# A minibinder against a bacterial IS200-like transposase domain

The binder covers an exposed β-strand of the target, a bacterial transposase IS200-like domain-containing protein, along with neighboring helices and a loop near its C-terminus. All structures and binding effects described here come from computation, and none from experiment.

Target sequence: MIHAVWGTKSRHPYLTKEIRQGVISHIKENAQKKQIYIDTINGYTDHIHCLFGLNADISIAKTLQLIKGESAFWINQEKLTIPKFEWADEYFAASVSESQLNKVRAYILNQEEHHKKISFASEYENFIKKYNFTNHG

Starting binder sequence, 88 residues: SLRDLRAVHAPGPDTVLEATLDEDGIATATYRDGDDSATMTADFSDVLDSDSDEVVARRVPFEFRGETKTAIFFLTPGQQQFAARLLQ

Structure prediction before any mutation:
């Protein structure tokens, strides 16, 4: 399993709760059509966490290119945001061991409550300094 | 098992640092920017059998396009967590 994290361009809070739910549902449907297994996906106003199965014949980079590219295109085609929607180019990804899967699932599912207390910018900066890579990506 | 642990940092659209930690505790990584690439290794074999929850970090300088860049690799052996980041 791979845990990936990426943000919106310039951390702009495009993903209001209603828009976020529609975006997440679309990503799940499109991934299923492309035979990409998404275990858990959630986010907040400015980022997405995705726990997915990596296929043997496709790289992490290509998997995320497919997910990020198609979802940005769809968001703009549906005109869900003002201004034009973009993901940030930057992302992080890492393997999740079997023993850590439930902890990562719970972390991803609890994004709304988590970010009432800390911003994504703070979580991201703390990742490098406090050795908590898989908890926030 | 530490086998097949992967880590990626993609700072931009054509840039990626991708690493794999093998069963012997050797991380092999490639930094790519456009058509150019550099490879590097980090050795975690001395902590391979540890059950520690403390992070072990390895800083690896490398040359790319006439500049010295630094990658940092992290392993938490007891949690089997492996991460990589390109330093600016």
């Amino acid at each position: 399993m791979i845990h990936a994290v990426w943000g919106t361009k310039s951390r702009h809070p495009y993903l209001t709760k209603e828009i976020r739910q529609g975006v997440i549902s679309h990503i799940k449907e499109n991934a299923q059509k492309k035979q990409i297994y998404i275990d858990t996906i959630n986010g907040y106003t400015d980022h997405i966490h995705c726990l997915f199965g990596l296929n043997a014949d496709i790289s992490i980079a290509k998997t995320l290119q497919l997910i990020k590219g198609e979802s940005a295109f769809w968001i703009n085609q549906e005109k869900l945001t003002i201004p034009k929607f973009e993901w940030a180019d930057e992302y992080f990804a890492a393997s999740v061991s079997e023993s850590q899967l439930n902890k990562v699932r719970a972390y991803i599912l609890n994004q709304e409550e988590h970010h009432k207390k800390i911003s994504f910018a703070s979580e991201y900066e703390n990742f490098i300094k406090k050795y908590n890579f898989t908890n926030h990506g | 098992s530490l086998r097949d642990l992967r880590a990626v940092h993609a700072p931009g659209p054509d840039t990626v640092l991708e690493a794999t930690l093998d069963e012997d505790g050797i991380a092999t990584a490639t930094y790519r920017d456009g058509d150019d690439s550099a490879t590097m290794t980090a050795d975690f074999s001395d902590v391979l059998d540890s059950d520690s929850d403390e992070v072990v970090a390895r800083r690896v300088p490398f040359e790319f396009r006439g500049e010295t860049k630094t990658a940092i690799f992290f392993l938490t052996p007891g949690q089997q967590q492996f991460a990589a980041r390109l330093l600016q």

The binder's first strand pairs with the target strand spanning Y91 to S95, while its seventh strand touches target F92, S97 and I128. Each variant carries binder mutations made on the template, the best design so far, and is compared with it.

## The paired strands and their surroundings

Taken together, H to F at position 9 and P to D at position 13 appear to disfavor predicted binding strongly. Binder H9, in the first strand, hydrogen-bonds to target E90 and packs against F92, while loop residue P13 rests on target D89. The variant cannot be placed reliably, perhaps because phenylalanine lacks the hydrogen-bonding group and aspartate brings acid toward acid.

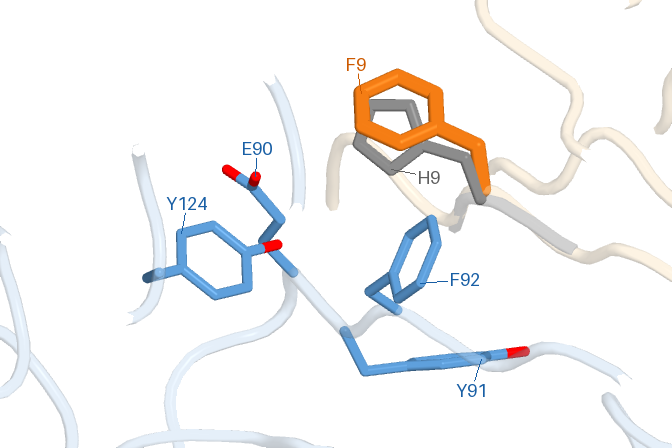
H to F at position 9 near target E90 and F92, with the old side chain gray, the new one orange and target residues blue. Throughout, dashed lines are the polar contacts of just the one model drawn; the text goes by what most predictions agree on, which may be fewer bonds.

H to L at position 9, with R to Q at position 85, renders the modelled binder far less sticky. The position 9 side chain again cannot bond to target E90, and the seventh strand gives up an arginine lying against target F92 and I128. No dependable complex emerges.

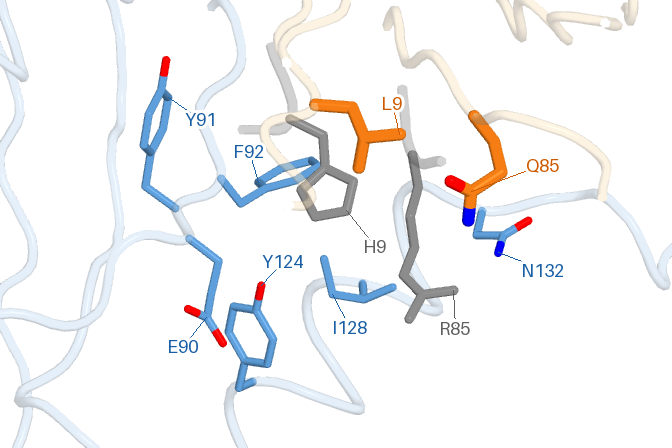
R to Q at position 85 and H to L at position 9, with target E90, F92 and I128.

Per the model, A to Q at position 7, A to S at 10, V to I at 55 and F to M at 82 probably impair recognition severely. In the template, binder A10 packs on target Y91 and loop residue V55 on target Y131; the other two sites make only glancing contact. The variant's placement is too uncertain to suggest a cause.

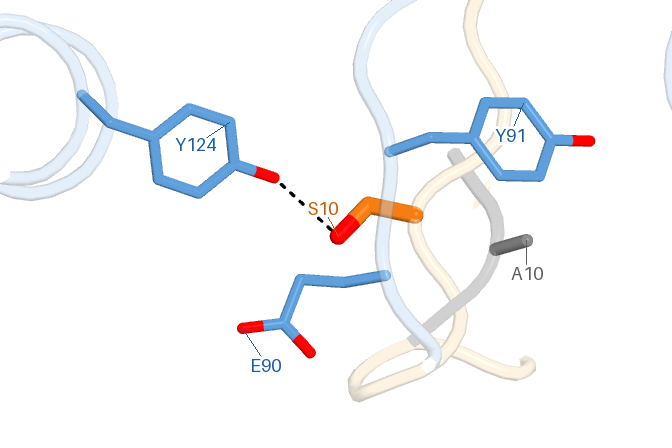
A to S at position 10, with target E90 and Y91.

As a set, L to D at position 5, A to W at 10, P to Y at 11 and Q to N at 81 appear highly unfavorable in the prediction. Binder L5 had rested on target S95, and A10 on target Y91. No clear binding mode remains, possibly because adjacent bulky rings crowd the paired strands.

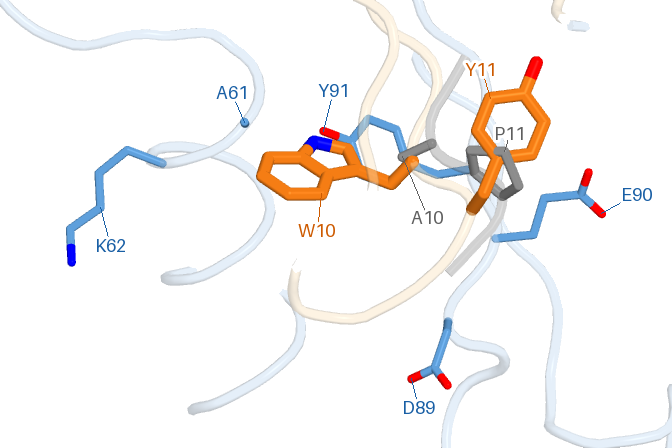
A to W at position 10 and P to Y at 11, laid onto the template's pose near target D89, E90 and Y91.

## The flanking helices and the strand edge

F to S at position 74 and Q to R at 79 make the binder stickier in the model. In the sixth strand, F74 only grazed target I128, whereas S74 packs on target Y131. Loop residue R79 sits near the like charges of target K103 and K130, so the smaller residue at 74 may be the source of the gain, though neither mutation is tested alone. This variant becomes the template.

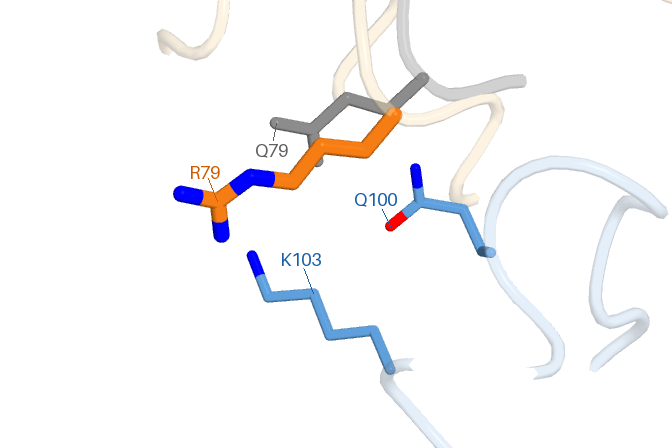
Q to R at position 79, with target Q100 and K103.

L to Q at position 5 and A to G at 10 probably impair recognition, according to the model. Binder Q5 hardly reaches target S95, and G10 keeps the backbone pairing with target Y91 but has no side chain to pack against it. Lost packing may explain the decline on this template.

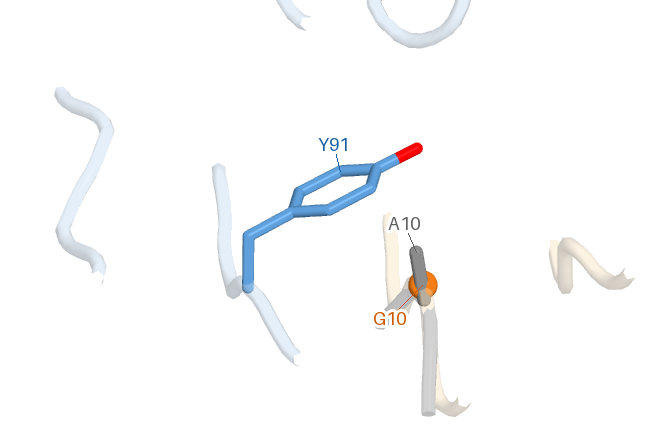
A to G at position 10, with target Y91.

Jointly, S to L at position 74 and R to V at 85 appear to disfavor computed binding. Binder residue 74 trades target Y131 for F127, and residue 85 keeps target F92 but trades I128 for F127. The binder shifts and its R6 leaves target L54, so the added hydrophobic groups seem to rearrange the interface without improving it.

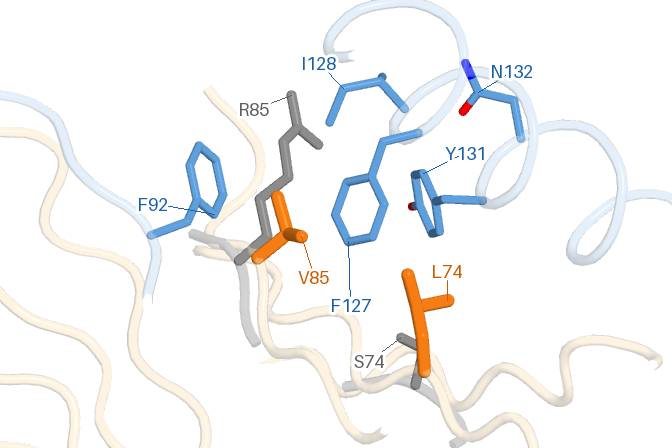
R to V at position 85 and S to L at 74, with target F92, F127, I128 and Y131.

## The C-terminal loop and the first strand

G to P at position 12, A to L at 57, R to A at 58 and Q to W at 81 leave the binder much less sticky in the prediction. Binder A57, in the fifth strand, had packed on target F133, while the other sites touched little or nothing. No trustworthy complex forms; leucine may be too large there, or proline may distort the first strand.

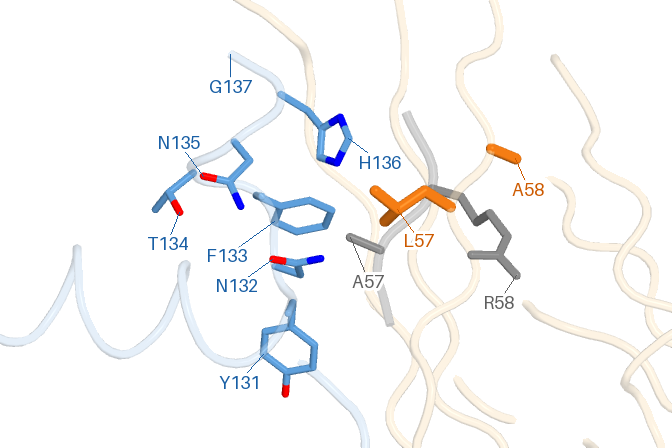
A to L at position 57 and R to A at 58, with target F133 and H136.

The model suggests that A to E at position 7, D to G at 46, R to Q at 58 and S to A at 74 greatly impair recognition. Binder S74 had packed on target Y131, A7 skimmed target A93 and A94, and the other two brushed target H136. The variant finds no convincing placement, which these light contacts do not explain.

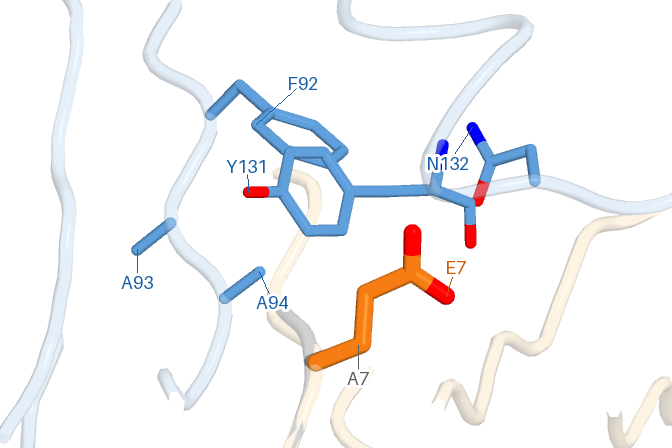
A to E at position 7, with target A93 and A94.

Taken as a pair, R to Q at position 6 and R to K at 58 appear to weaken predicted binding. Binder Q6 retains the backbone bonds to target S95 and packing on I60 but no longer reaches L54, and K58 makes no lasting contact. Binder Q80 exchanges packing on target S97 for hydrogen bonds to S97 and Q100, apparently without making up the difference.

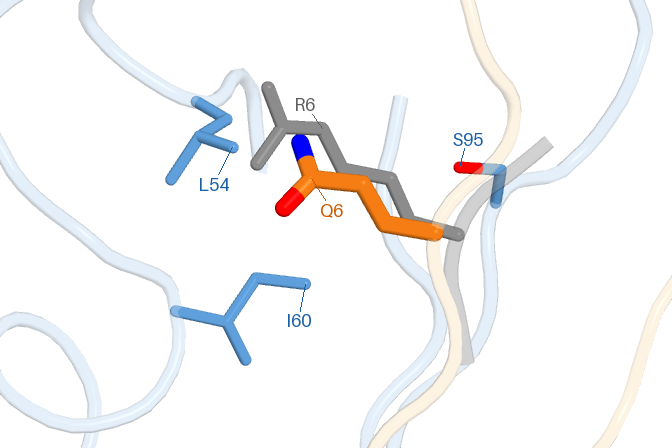
R to Q at position 6, with target L54, I60 and S95.

L to S at position 5, P to Y at 11, R to L at 59 and A to M at 84 render the modelled binder far less sticky. Binder S5 loses packing on target S95, Y11 and L59 lose faint contacts, and M84 only skims target F92. Binder I72 gains target F133, but R85 comes off target F92, which may be the costlier change.

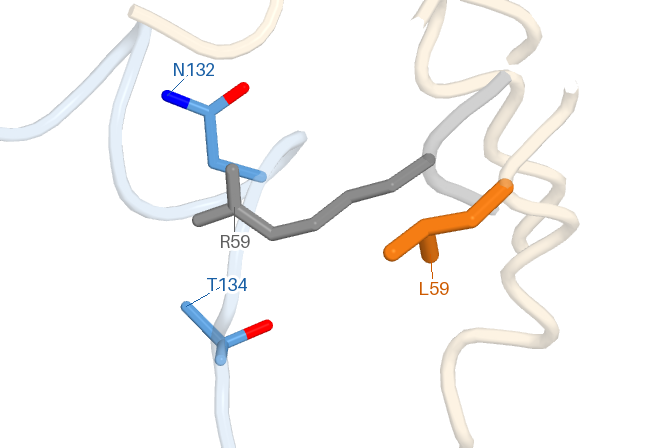
R to L at position 59, with target N132 and T134.

Per the model, P to L at position 11, V to I at 16 and T to V at 76 probably enhance recognition. Binder L11 packs on target E90, which proline only brushed, and R79 gains a backbone hydrogen bond to target S97. Binder I16 grazes target A61 and Y91, while V76 makes no steady contact. All three new residues suit β-strands and may steady the binder's sheet. They are carried into the new template.

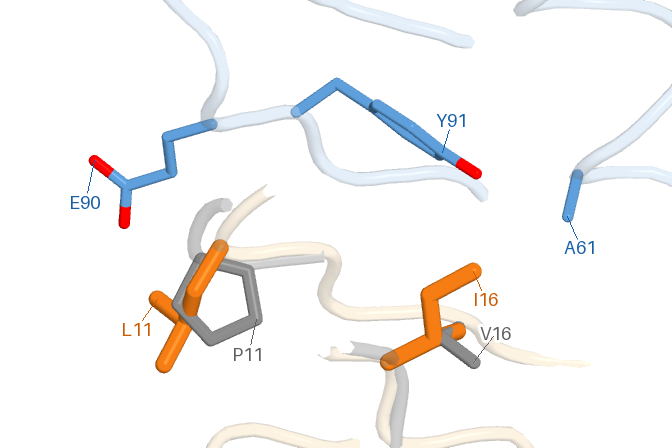
P to L at position 11 and V to I at 16, with target A61, E90 and Y91.

In combination, L to Q at position 5, R to T at 6, A to G at 10 and R to E at 59 appear to favor predicted binding. The backbone bonds to target S95 and Y91 persist, and binder Q80 gains a hydrogen bond to target S97. Yet binder positions 5, 6, 10 and 11 lose packing, and positions 59 and 79 lose hydrogen bonds, so contacts do not explain the gain. The mutations at 5 and 10 fared worse on an earlier template, suggesting that context matters. This variant becomes the template.

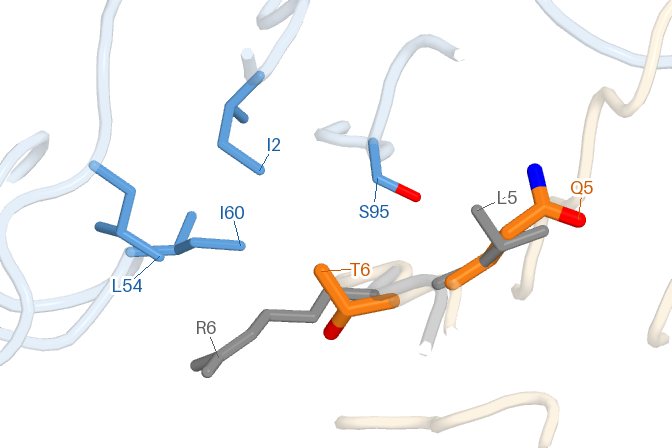
R to T at position 6 and L to Q at 5, with target L54, I60 and S95.

## Around target F92, I60 and Q100

H to Y at position 9 and G to S at 12 make the binder much less sticky in the model. Binder Y9 still hydrogen-bonds to target E90 and packs on F92 but stops packing on E90; S12, like glycine, grazes target D89. New packing by binder P13, I16 and V55 does not rescue the variant. A hydrogen bond at position 9 therefore seems insufficient, although the serine may share responsibility.

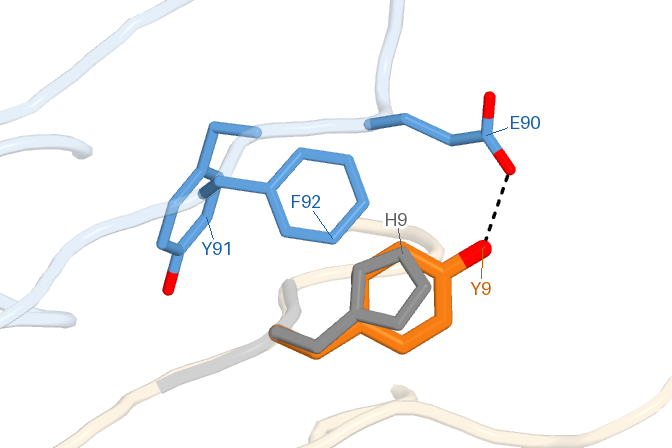
H to Y at position 9, with target E90, Y91 and F92.

Q to H at position 81, F to M at 82 and R to A at 85 probably impair recognition severely, by the model's account. All lie in the seventh strand. Binder H81 loses packing on target T134, and M82 remains peripheral. Binder A85 still meets target F92 but lacks arginine's packing on target K129 and K130 and its bond to the K129 backbone, suggesting that reach matters here.

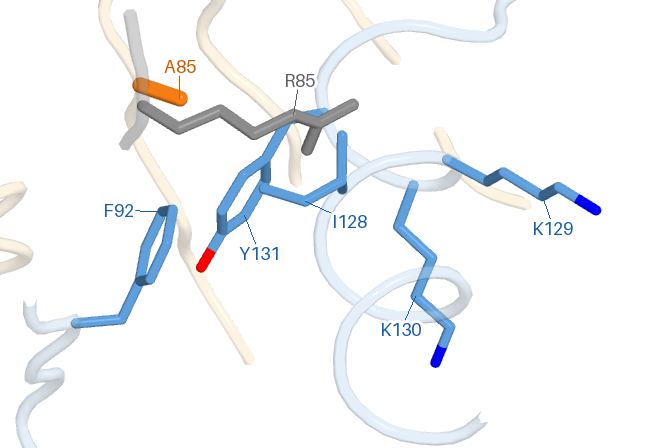
R to A at position 85, with target F92, K129 and K130.

Taken together, T to P at position 6, V to M at 8 and A to E at 83 appear strongly unfavorable for computed binding. Binder P6 gains packing on target I60 and S95, M8 adds target A61, and E83 hydrogen-bonds to target F133 and T134. However, proline has no amide hydrogen and gives up a backbone bond to target S95, while binder V55 leaves target Y131. These losses may outweigh the extra contacts.

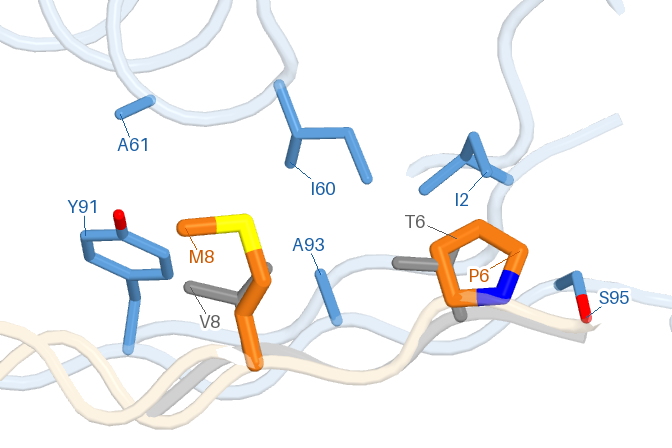
V to M at position 8 and T to P at 6, with target I60, A61, Y91 and S95.

Q to L at position 5, I to M at 16 and R to S at 79 leave the modelled binder about as sticky as before. Binder residue 5 still only grazes target S95, M16 packs on target A61, and S79 keeps target Q100 without the like charge near K103. The binder shifts, taking V55 off target Y131 and Q80 off target S97, so gains and losses may cancel. The template is retained.

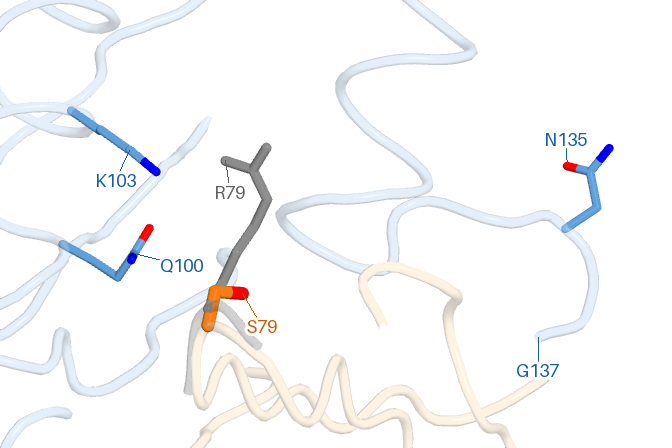
R to S at position 79, with target Q100 and K103.

## What the predictions favor

The best design carries Q5, T6, G10, L11, I16, E59, S74, V76 and R79. It is predicted to bind far better than the start, with a confidently modelled interface.

Final binder sequence: SLRDQTAVHGLGPDTILEATLDEDGIATATYRDGDDSATMTADFSDVLDSDSDEVVAREVPFEFRGETKTAIFSLVPGRQQFAARLLQ

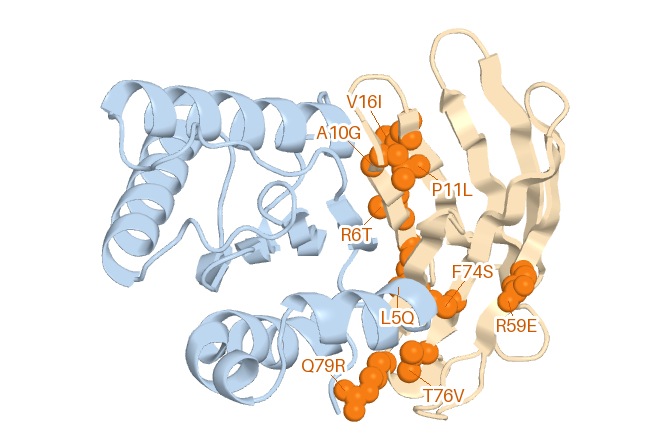
The final complex, with the target pale blue, the binder pale orange and side chains that differ from the start as orange spheres.

Because mutations come in groups, preferences at single positions are inferences. The predictions favor a binder strand whose positions 6, 8 and 10 pair through the backbone with target S95, A93 and Y91. Position 8 suits a compact hydrophobic valine against target I60 and Y91, and position 9 a histidine that bonds to target E90 and packs on F92.

Alongside that strand, they favor a long arginine at 85 spanning target F92, K129 and K130, valine at 55 against target Y131, and a small serine at 74. Binder R79, Q80, Q81 and A83 complete the interface at target Q100, S97, T134 and N132, respectively, although the charge at 79 appears dispensable.

The changes to avoid are replacing binder H9, shortening R85, and putting proline at 6 or a bulky ring at 10, all of which occur only in variants predicted to bind worse. Extra contacts seem a poor trade for intact backbone pairing.